Interviewer: The target is a segment of the human DNA-binding protein SATB2, and the binder is a nanobody, numbered sequentially along its chain.

Target: GSSGSSGPRSRTKISLEALGILQSFIHDVGLYPDQEAIHTLSAQLDLPKHTIIKFFQNQRYHVKHSGPSSG

Starting nanobody: EVQLQASGGGLVQAGGSLRLSCAASGSIGKIFTRAWYRQSPGKERELVAKSRGGITKSADSVKGRFTISNDAAKNTVDLQMNSLKPEDTAVYYCNALYSSYYGGGRYGSAVWGQGTQVTVSS

Computed backbone of the complex, before any changes:
Amino acid sequence: GSSGSSGPRSRTKISLEALGILQSFIHDVGLYPDQEAIHTLSAQLDLPKHTIIKFFQNQRYHVKHSGPSSG
Amino acid sequence: EVQLQASGGGLVQAGGSLRLSCAASGSIGKIFTRAWYRQSPGKERELVAKSRGGITKSADSVKGRFTISNDAAKNTVDLQMNSLKPEDTAVYYCNALYSSYYGGGRYGSAVWGQGTQVTVSS
């Protein structure tokens, strides 16, 4: 069956400042933060740990499917 | 490796002020976040103030009295503590999330400074 209706509620918002920190971490360190880094990012950015984990998972997916820019 | 050095603790009368400093040293790539925590006897360590990307915030328990700031000239993160109360008595720790390069890889990890004792007498 189809379920194309909009979501019932807001997702966890990552502020522009928090996103900048996460992207800076990816640029300088990479896509695989250890548990202490995840904990620290969660506390510092005021985001649940699962949101941090999902963010990095999504970024790893994007990198694998975005490869060299030719499309 | 990154080392943090906290300083500025001491004994102060209630209503007084202290300024703590946390200096980072060593071979570092980037420091992403910095924070001050404290631990009072019989309590868990708690976040007091944090600084990231030019944005600063303090815990509700110290809101309006403590201010975290970066001192670019000294390459430190400071905690200005005003209107001190006896309940602010604690060991204060600084913390940073940083990057480094070791063993052929890049790493991001947290580092903690040694604690500095702050004692507020009534």
């Amino acid at each position: 069956g189809s379920s194309g209706s909009s979501g019932p509620r807001s997702r966890t918002k990552i502020s522009l400042e928090a996103l900048g920190i996460l992207q800076s971490f990816i640029h300088d360190v990479g896509l695989y933060p250890d548990q202490e880094a995840i904990h620290t990012l969660s506390a510092q950015l005021d985001l649940p740990k699962h949101t941090i984990i999902k963010f990095f998972q999504n970024q790893r997916y994007h990198v694998k499917h975005s490869g060299p820019s030719s499309g | 490796e990154v080392q943090l050095q906290a300083s500025g603790g001491g004994l102060v009368q209630a209503g007084g002020s202290l300024r703590l400093s946390c200096a980072a040293s060593g071979s570092i790539g980037k420091i992403f976040t910095r924070a001050w925590y404290r631990q009072s006897p019989g309590k868990e360590r708690e976040l007091v103030a944090k600084s990231r990307g030019g944005i600063t915030k303090s815990a509700d328990s110290v809101k309006g009295r403590f201010t975290i700031s970066n001192d670019a000239a000294k390459n430190t993160v400071d905690l200005q503590m005003n209107s001190l109360k006896p309940e602010d008595t604690a060991v204060y720790y600084c913390n940073a999330l940083y990057s480094s390069y070791y063993g052929g890889g890049r790493y991001g990890s947290a580092v903690w400074g040694q604690g500095t004792q702050v004692t507020v007498s009534s």

Where does it sit?

Designer: On a mostly helical face, where target I21, F25, V29, L41 and L45 offer nonpolar surface amid polar Q44 and acidic E17, D28 and D46. All structures and binding effects here come from evaluating modelled interfaces, not from measurement.

Interviewer: The first step is A35L+N95G in the nanobody. What happens?

Designer: Computed binding goes down. A35 in CDR1 and N95 in CDR3 only graze target Q44 and T40, respectively, yet the variant has no reliable placement. Those faint contacts don't explain the loss.

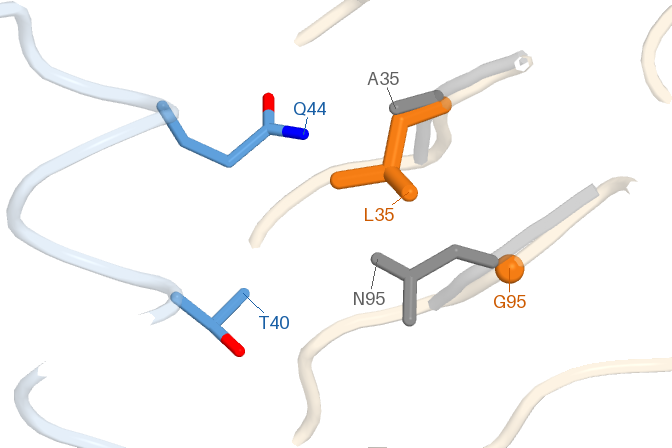
A35L+N95G laid onto the earlier pose near T40 and Q44, with old side chains gray, new ones orange and target residues blue. In every panel, a dashed line is a polar contact in that particular model; the description keeps to bonds found in a majority of the models.

Interviewer: What about G108F+S109R in CDR3?

Designer: Predicted binding is far weaker, with no dependable pose. G108 lies close to target F25, V29, D34 and A37, and S109 brushes D34 and E36. Bulky side chains may not fit there, so the starting sequence remains the working design.

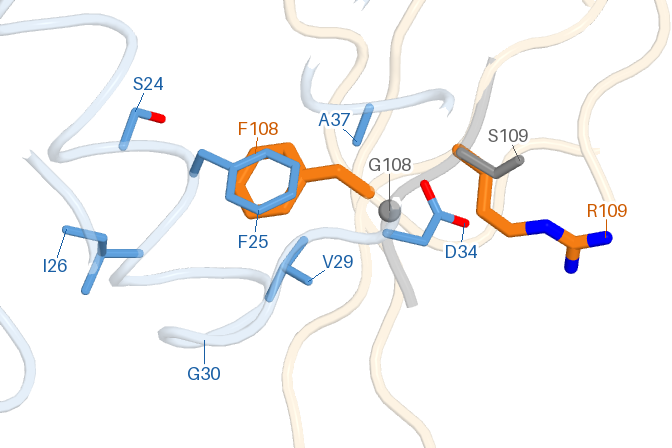
G108F+S109R laid onto the earlier pose near target F25, V29, D34 and A37.

Interviewer: And K30R+I55V?

Designer: That is predicted to strengthen binding, and becomes the working design. In CDR1, K30's hydrogen bond to target S24 gives way to R30's salt bridge with D28. In CDR2, valine touches target E17 less than isoleucine does, while binder K50 gains a hydrogen bond to Q44's backbone. The charge pairing plausibly helps, but neither replacement is isolated.

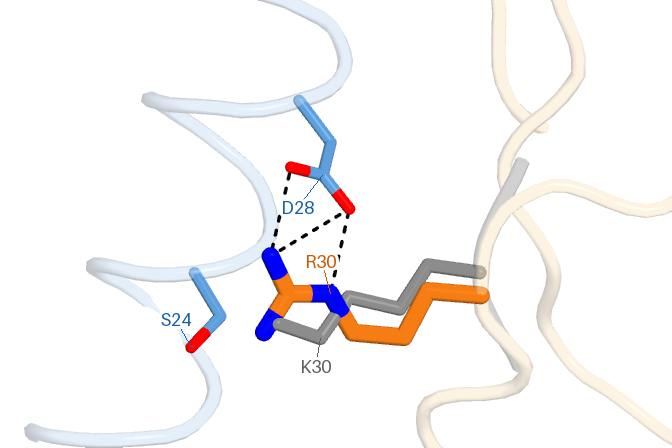
K30R beside target S24 and D28.

Interviewer: How does V55L+S109N compare?

Designer: Computed binding is about level. Leucine restores closer contact with target E17, but asparagine loses the hydrogen bond S109 now makes to D34, and K50 loses its bond to Q44's backbone. These may cancel; neither replacement is kept.

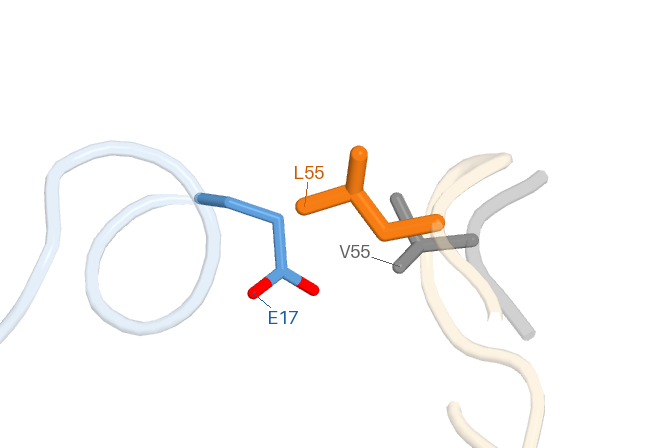
V55L beside target E17.

Interviewer: What does F32Y+T33S do in CDR1?

Designer: It brings a large predicted loss. F32 nestles against target S24, F25, D28 and V29, and T33 rests against Q44. With a hydroxyl added to one and a methyl removed from the other, the model cannot place the nanobody convincingly.

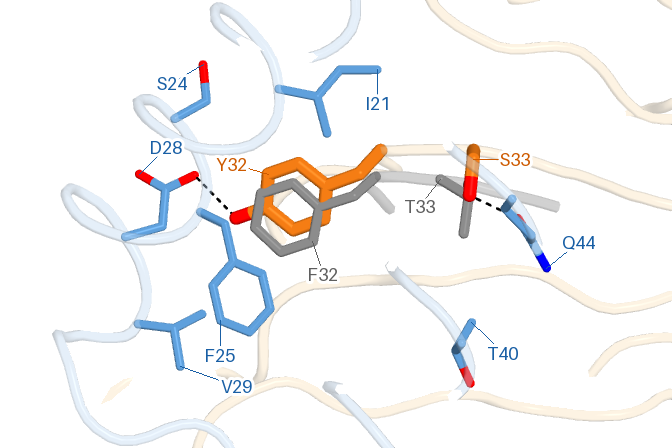
F32Y+T33S with target S24, F25, D28, V29 and Q44.

Interviewer: And F32L+G108E?

Designer: Computed binding drops sharply, without a trustworthy pose. Leucine lacks the flat ring that meets target F25 and V29, and glutamate puts negative charge near D34. Either could be responsible.

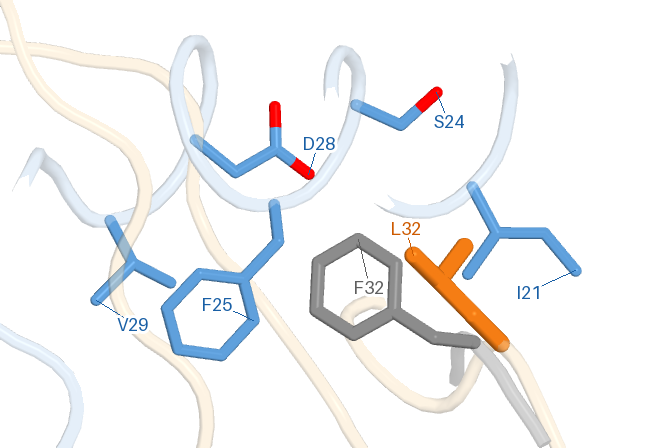
F32L laid onto the earlier pose near target S24, F25, D28 and V29.

Interviewer: What comes of R52K+R106H?

Designer: Predicted binding hardly changes, although the pose shifts. R52 in CDR2 lies against target I21 and L45 and bonds to Q44's backbone; lysine instead pairs with D28. In CDR3, histidine gives up R106's bond to D28's backbone. Binder R30 and K50 lose their salt bridges while F32, T33 and Y37 find new contacts, an apparently even trade that isn't kept.

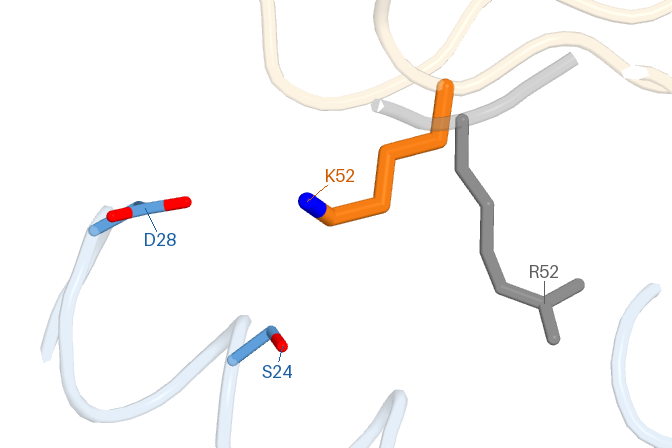
R52K near target S24 and D28, with the old binder laid onto the new pose.

Interviewer: Next comes F32V+S109N.

Designer: By the model, it is much less likely to bind, and its placement is uncertain. S109N, which removes a hydrogen bond to target D34, is tolerated alongside V55L, so suspicion falls on valine being too short to cover F25 and V29.

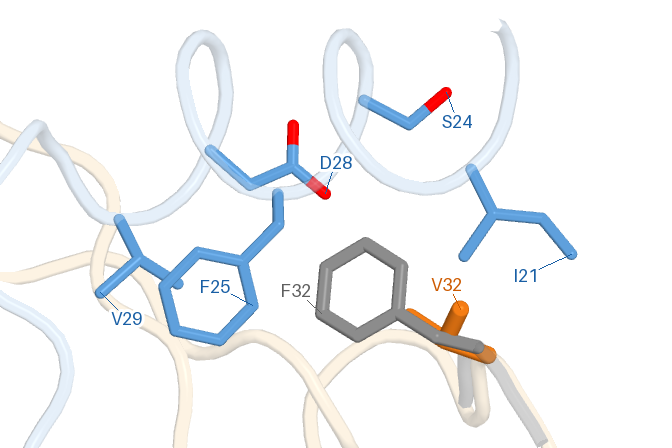
F32V laid onto the earlier pose near target S24, F25, D28 and V29.

Interviewer: What about F32N+Y107W?

Designer: Predicted binding is much weaker, and no convincing pose emerges. Polar asparagine seems a poor match for target F25 and V29, though enlarging Y107, which skims V29 from CDR3, could also contribute.

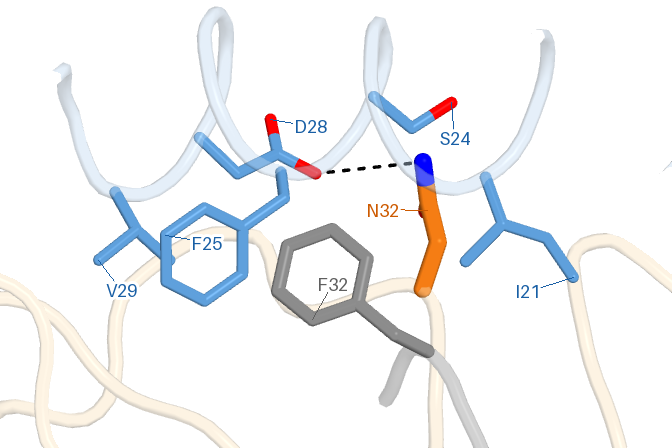
F32N with target S24, F25, D28 and V29.

Interviewer: And R52Y alone?

Designer: Computed binding goes up, and it joins the working design. Tyrosine gives up arginine's bond to the backbone of target Q44, but spreads across E17, A18, I21, Q44 and L45. A broad ring probably suits this partly nonpolar patch. Binder T33 and N95 also gain hydrogen bonds to Q44, while K50 loses one.

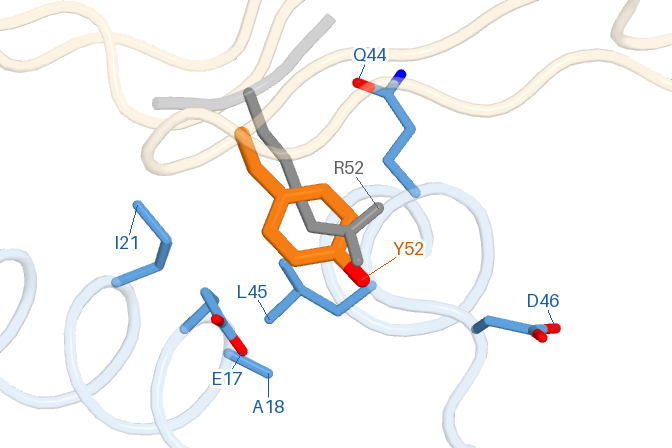
R52Y among target E17, A18, I21, Q44 and L45.

Interviewer: What happens with F32Y+Y52R?

Designer: There is no clear predicted change, so the working design stays. Y32 hydrogen-bonds to target D28 but loses V29. R52 covers less surface but forms a salt bridge with D46, and binder S109 bonds to D34. New polar contacts may offset the lost packing.

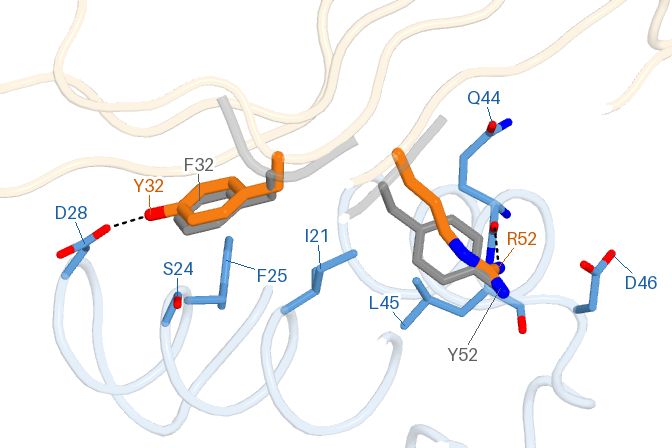
F32Y+Y52R with target F25, D28, Q44, L45 and D46.

Interviewer: And F32A by itself?

Designer: That is predicted to weaken binding greatly, leaving no reliable pose. A methyl group cannot span target S24, F25, D28 and V29, and this lone replacement points to the ring as an anchor.

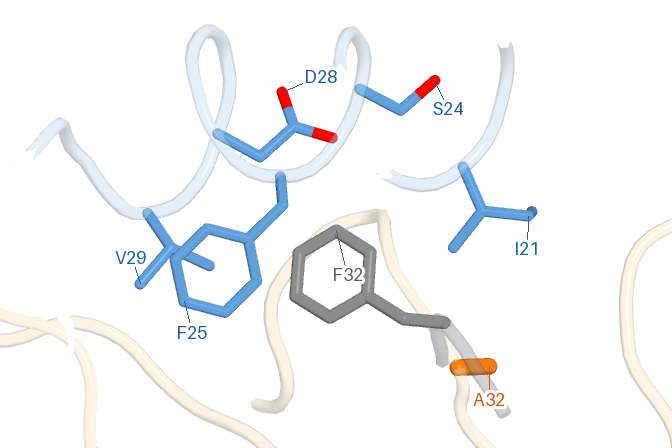
F32A with target S24, F25, D28 and V29.

Interviewer: How about Y52F+V55H?

Designer: Computed binding holds steady, and the pair isn't kept. Phenylalanine covers the same target residues as tyrosine, suggesting the hydroxyl is dispensable. Histidine keeps valine's contact with E17 and adds a hydrogen bond, without evident benefit.

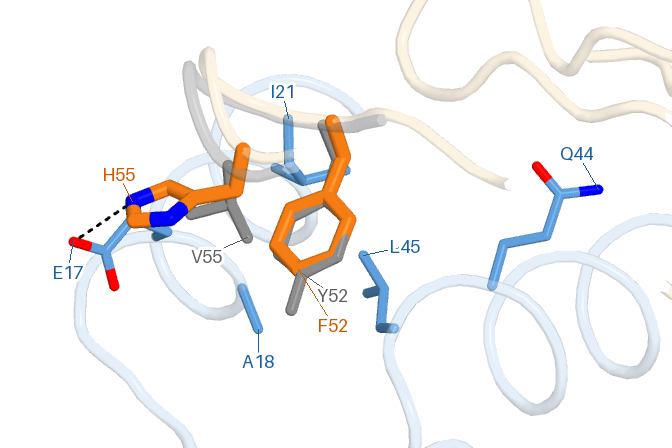
Y52F+V55H with target E17, A18, I21, Q44 and L45.

Interviewer: What does R34L+G54T give?

Designer: A predicted gain, and both enter the working design. In CDR2, G54 has no consistent contact, whereas threonine hydrogen-bonds to target E17 through backbone and side chain. CDR1 position 34 only grazes Q44 either way. Binder K50 regains its bond to Q44's backbone as T33 and N95 lose theirs to that residue. The E17 bonds are a plausible cause, but leucine may contribute.

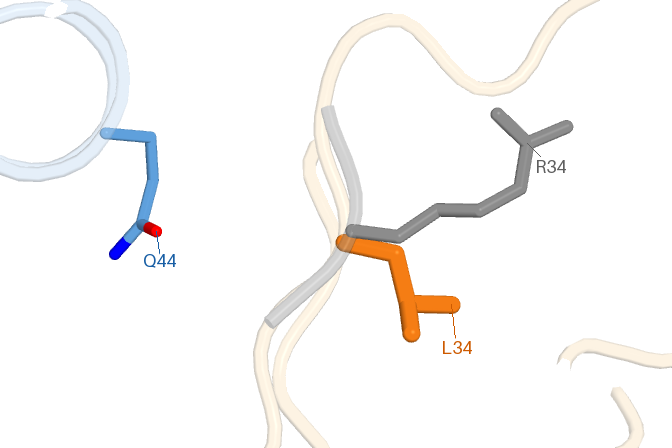
R34L beside target Q44.

Interviewer: And F32Y on its own?

Designer: Predicted binding is far weaker. Tyrosine again trades contact with target V29 for a hydrogen bond to D28. Binder S99 loses its own bond to D28, and the bonds around Q44 rearrange. Since F32Y with Y52R is neutral, the hydroxyl's cost seems to depend on the surrounding sequence.

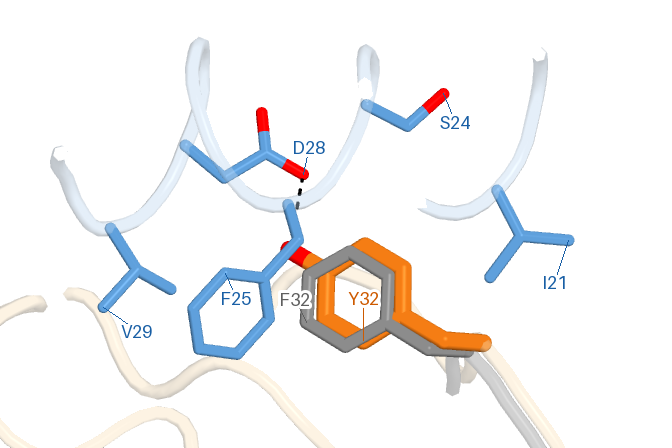
F32Y with target S24, F25, D28 and V29.

Interviewer: What about Y52W+G108E?

Designer: Computed binding goes down steeply. Tryptophan loses target A18, glutamate makes no lasting contact, and binder S99 and R106 pull away from D28. Glutamate near an acidic surface may displace CDR3, but the larger ring could share the blame.

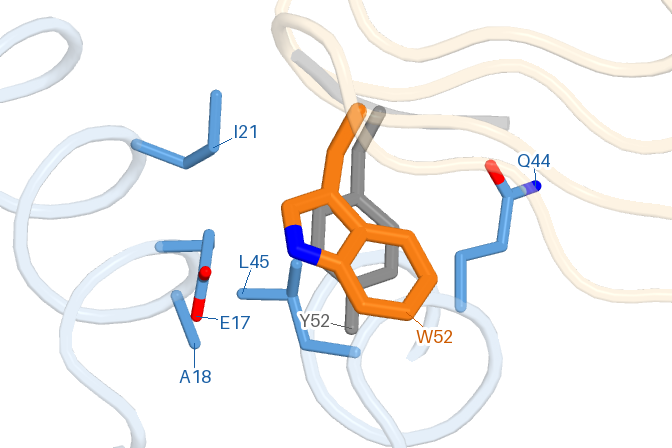
Y52W among target E17, A18, I21, Q44 and L45.

Interviewer: Which design comes out best?

Designer: The one carrying K30R+R34L+R52Y+G54T+I55V. Its predicted binding is far stronger than the start's, with moderate confidence in the interface.

Final nanobody: EVQLQASGGGLVQAGGSLRLSCAASGSIGRIFTLAWYRQSPGKERELVAKSYGTVTKSADSVKGRFTISNDAAKNTVDLQMNSLKPEDTAVYYCNALYSSYYGGGRYGSAVWGQGTQVTVSS

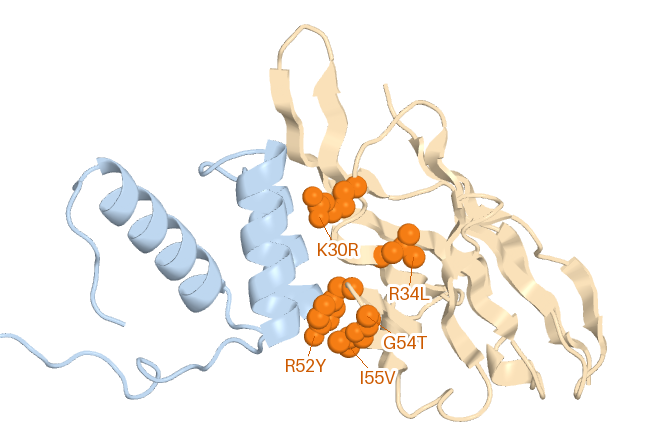
The final complex, with the target pale blue, the binder pale orange and side chains differing from the start as orange spheres.

Interviewer: So what does this target want?

Designer: The predictions favor phenylalanine at binder position 32 against target F25 and V29, and tyrosine or perhaps phenylalanine at 52 over I21 and L45. Binder L97 adds nonpolar contact with F25, A37 and L41. Around that core, the best design pairs R30 with target D28, and K50 and K57 with D46. Hydrogen-bond donors complete it: T54 to E17, S99 to D28 and framework Y37 to Q44. Position 55 appears tolerant. The predictions argue against shrinking F32 or making it polar and, on evidence from paired replacements only, against bulk or negative charge at binder G108.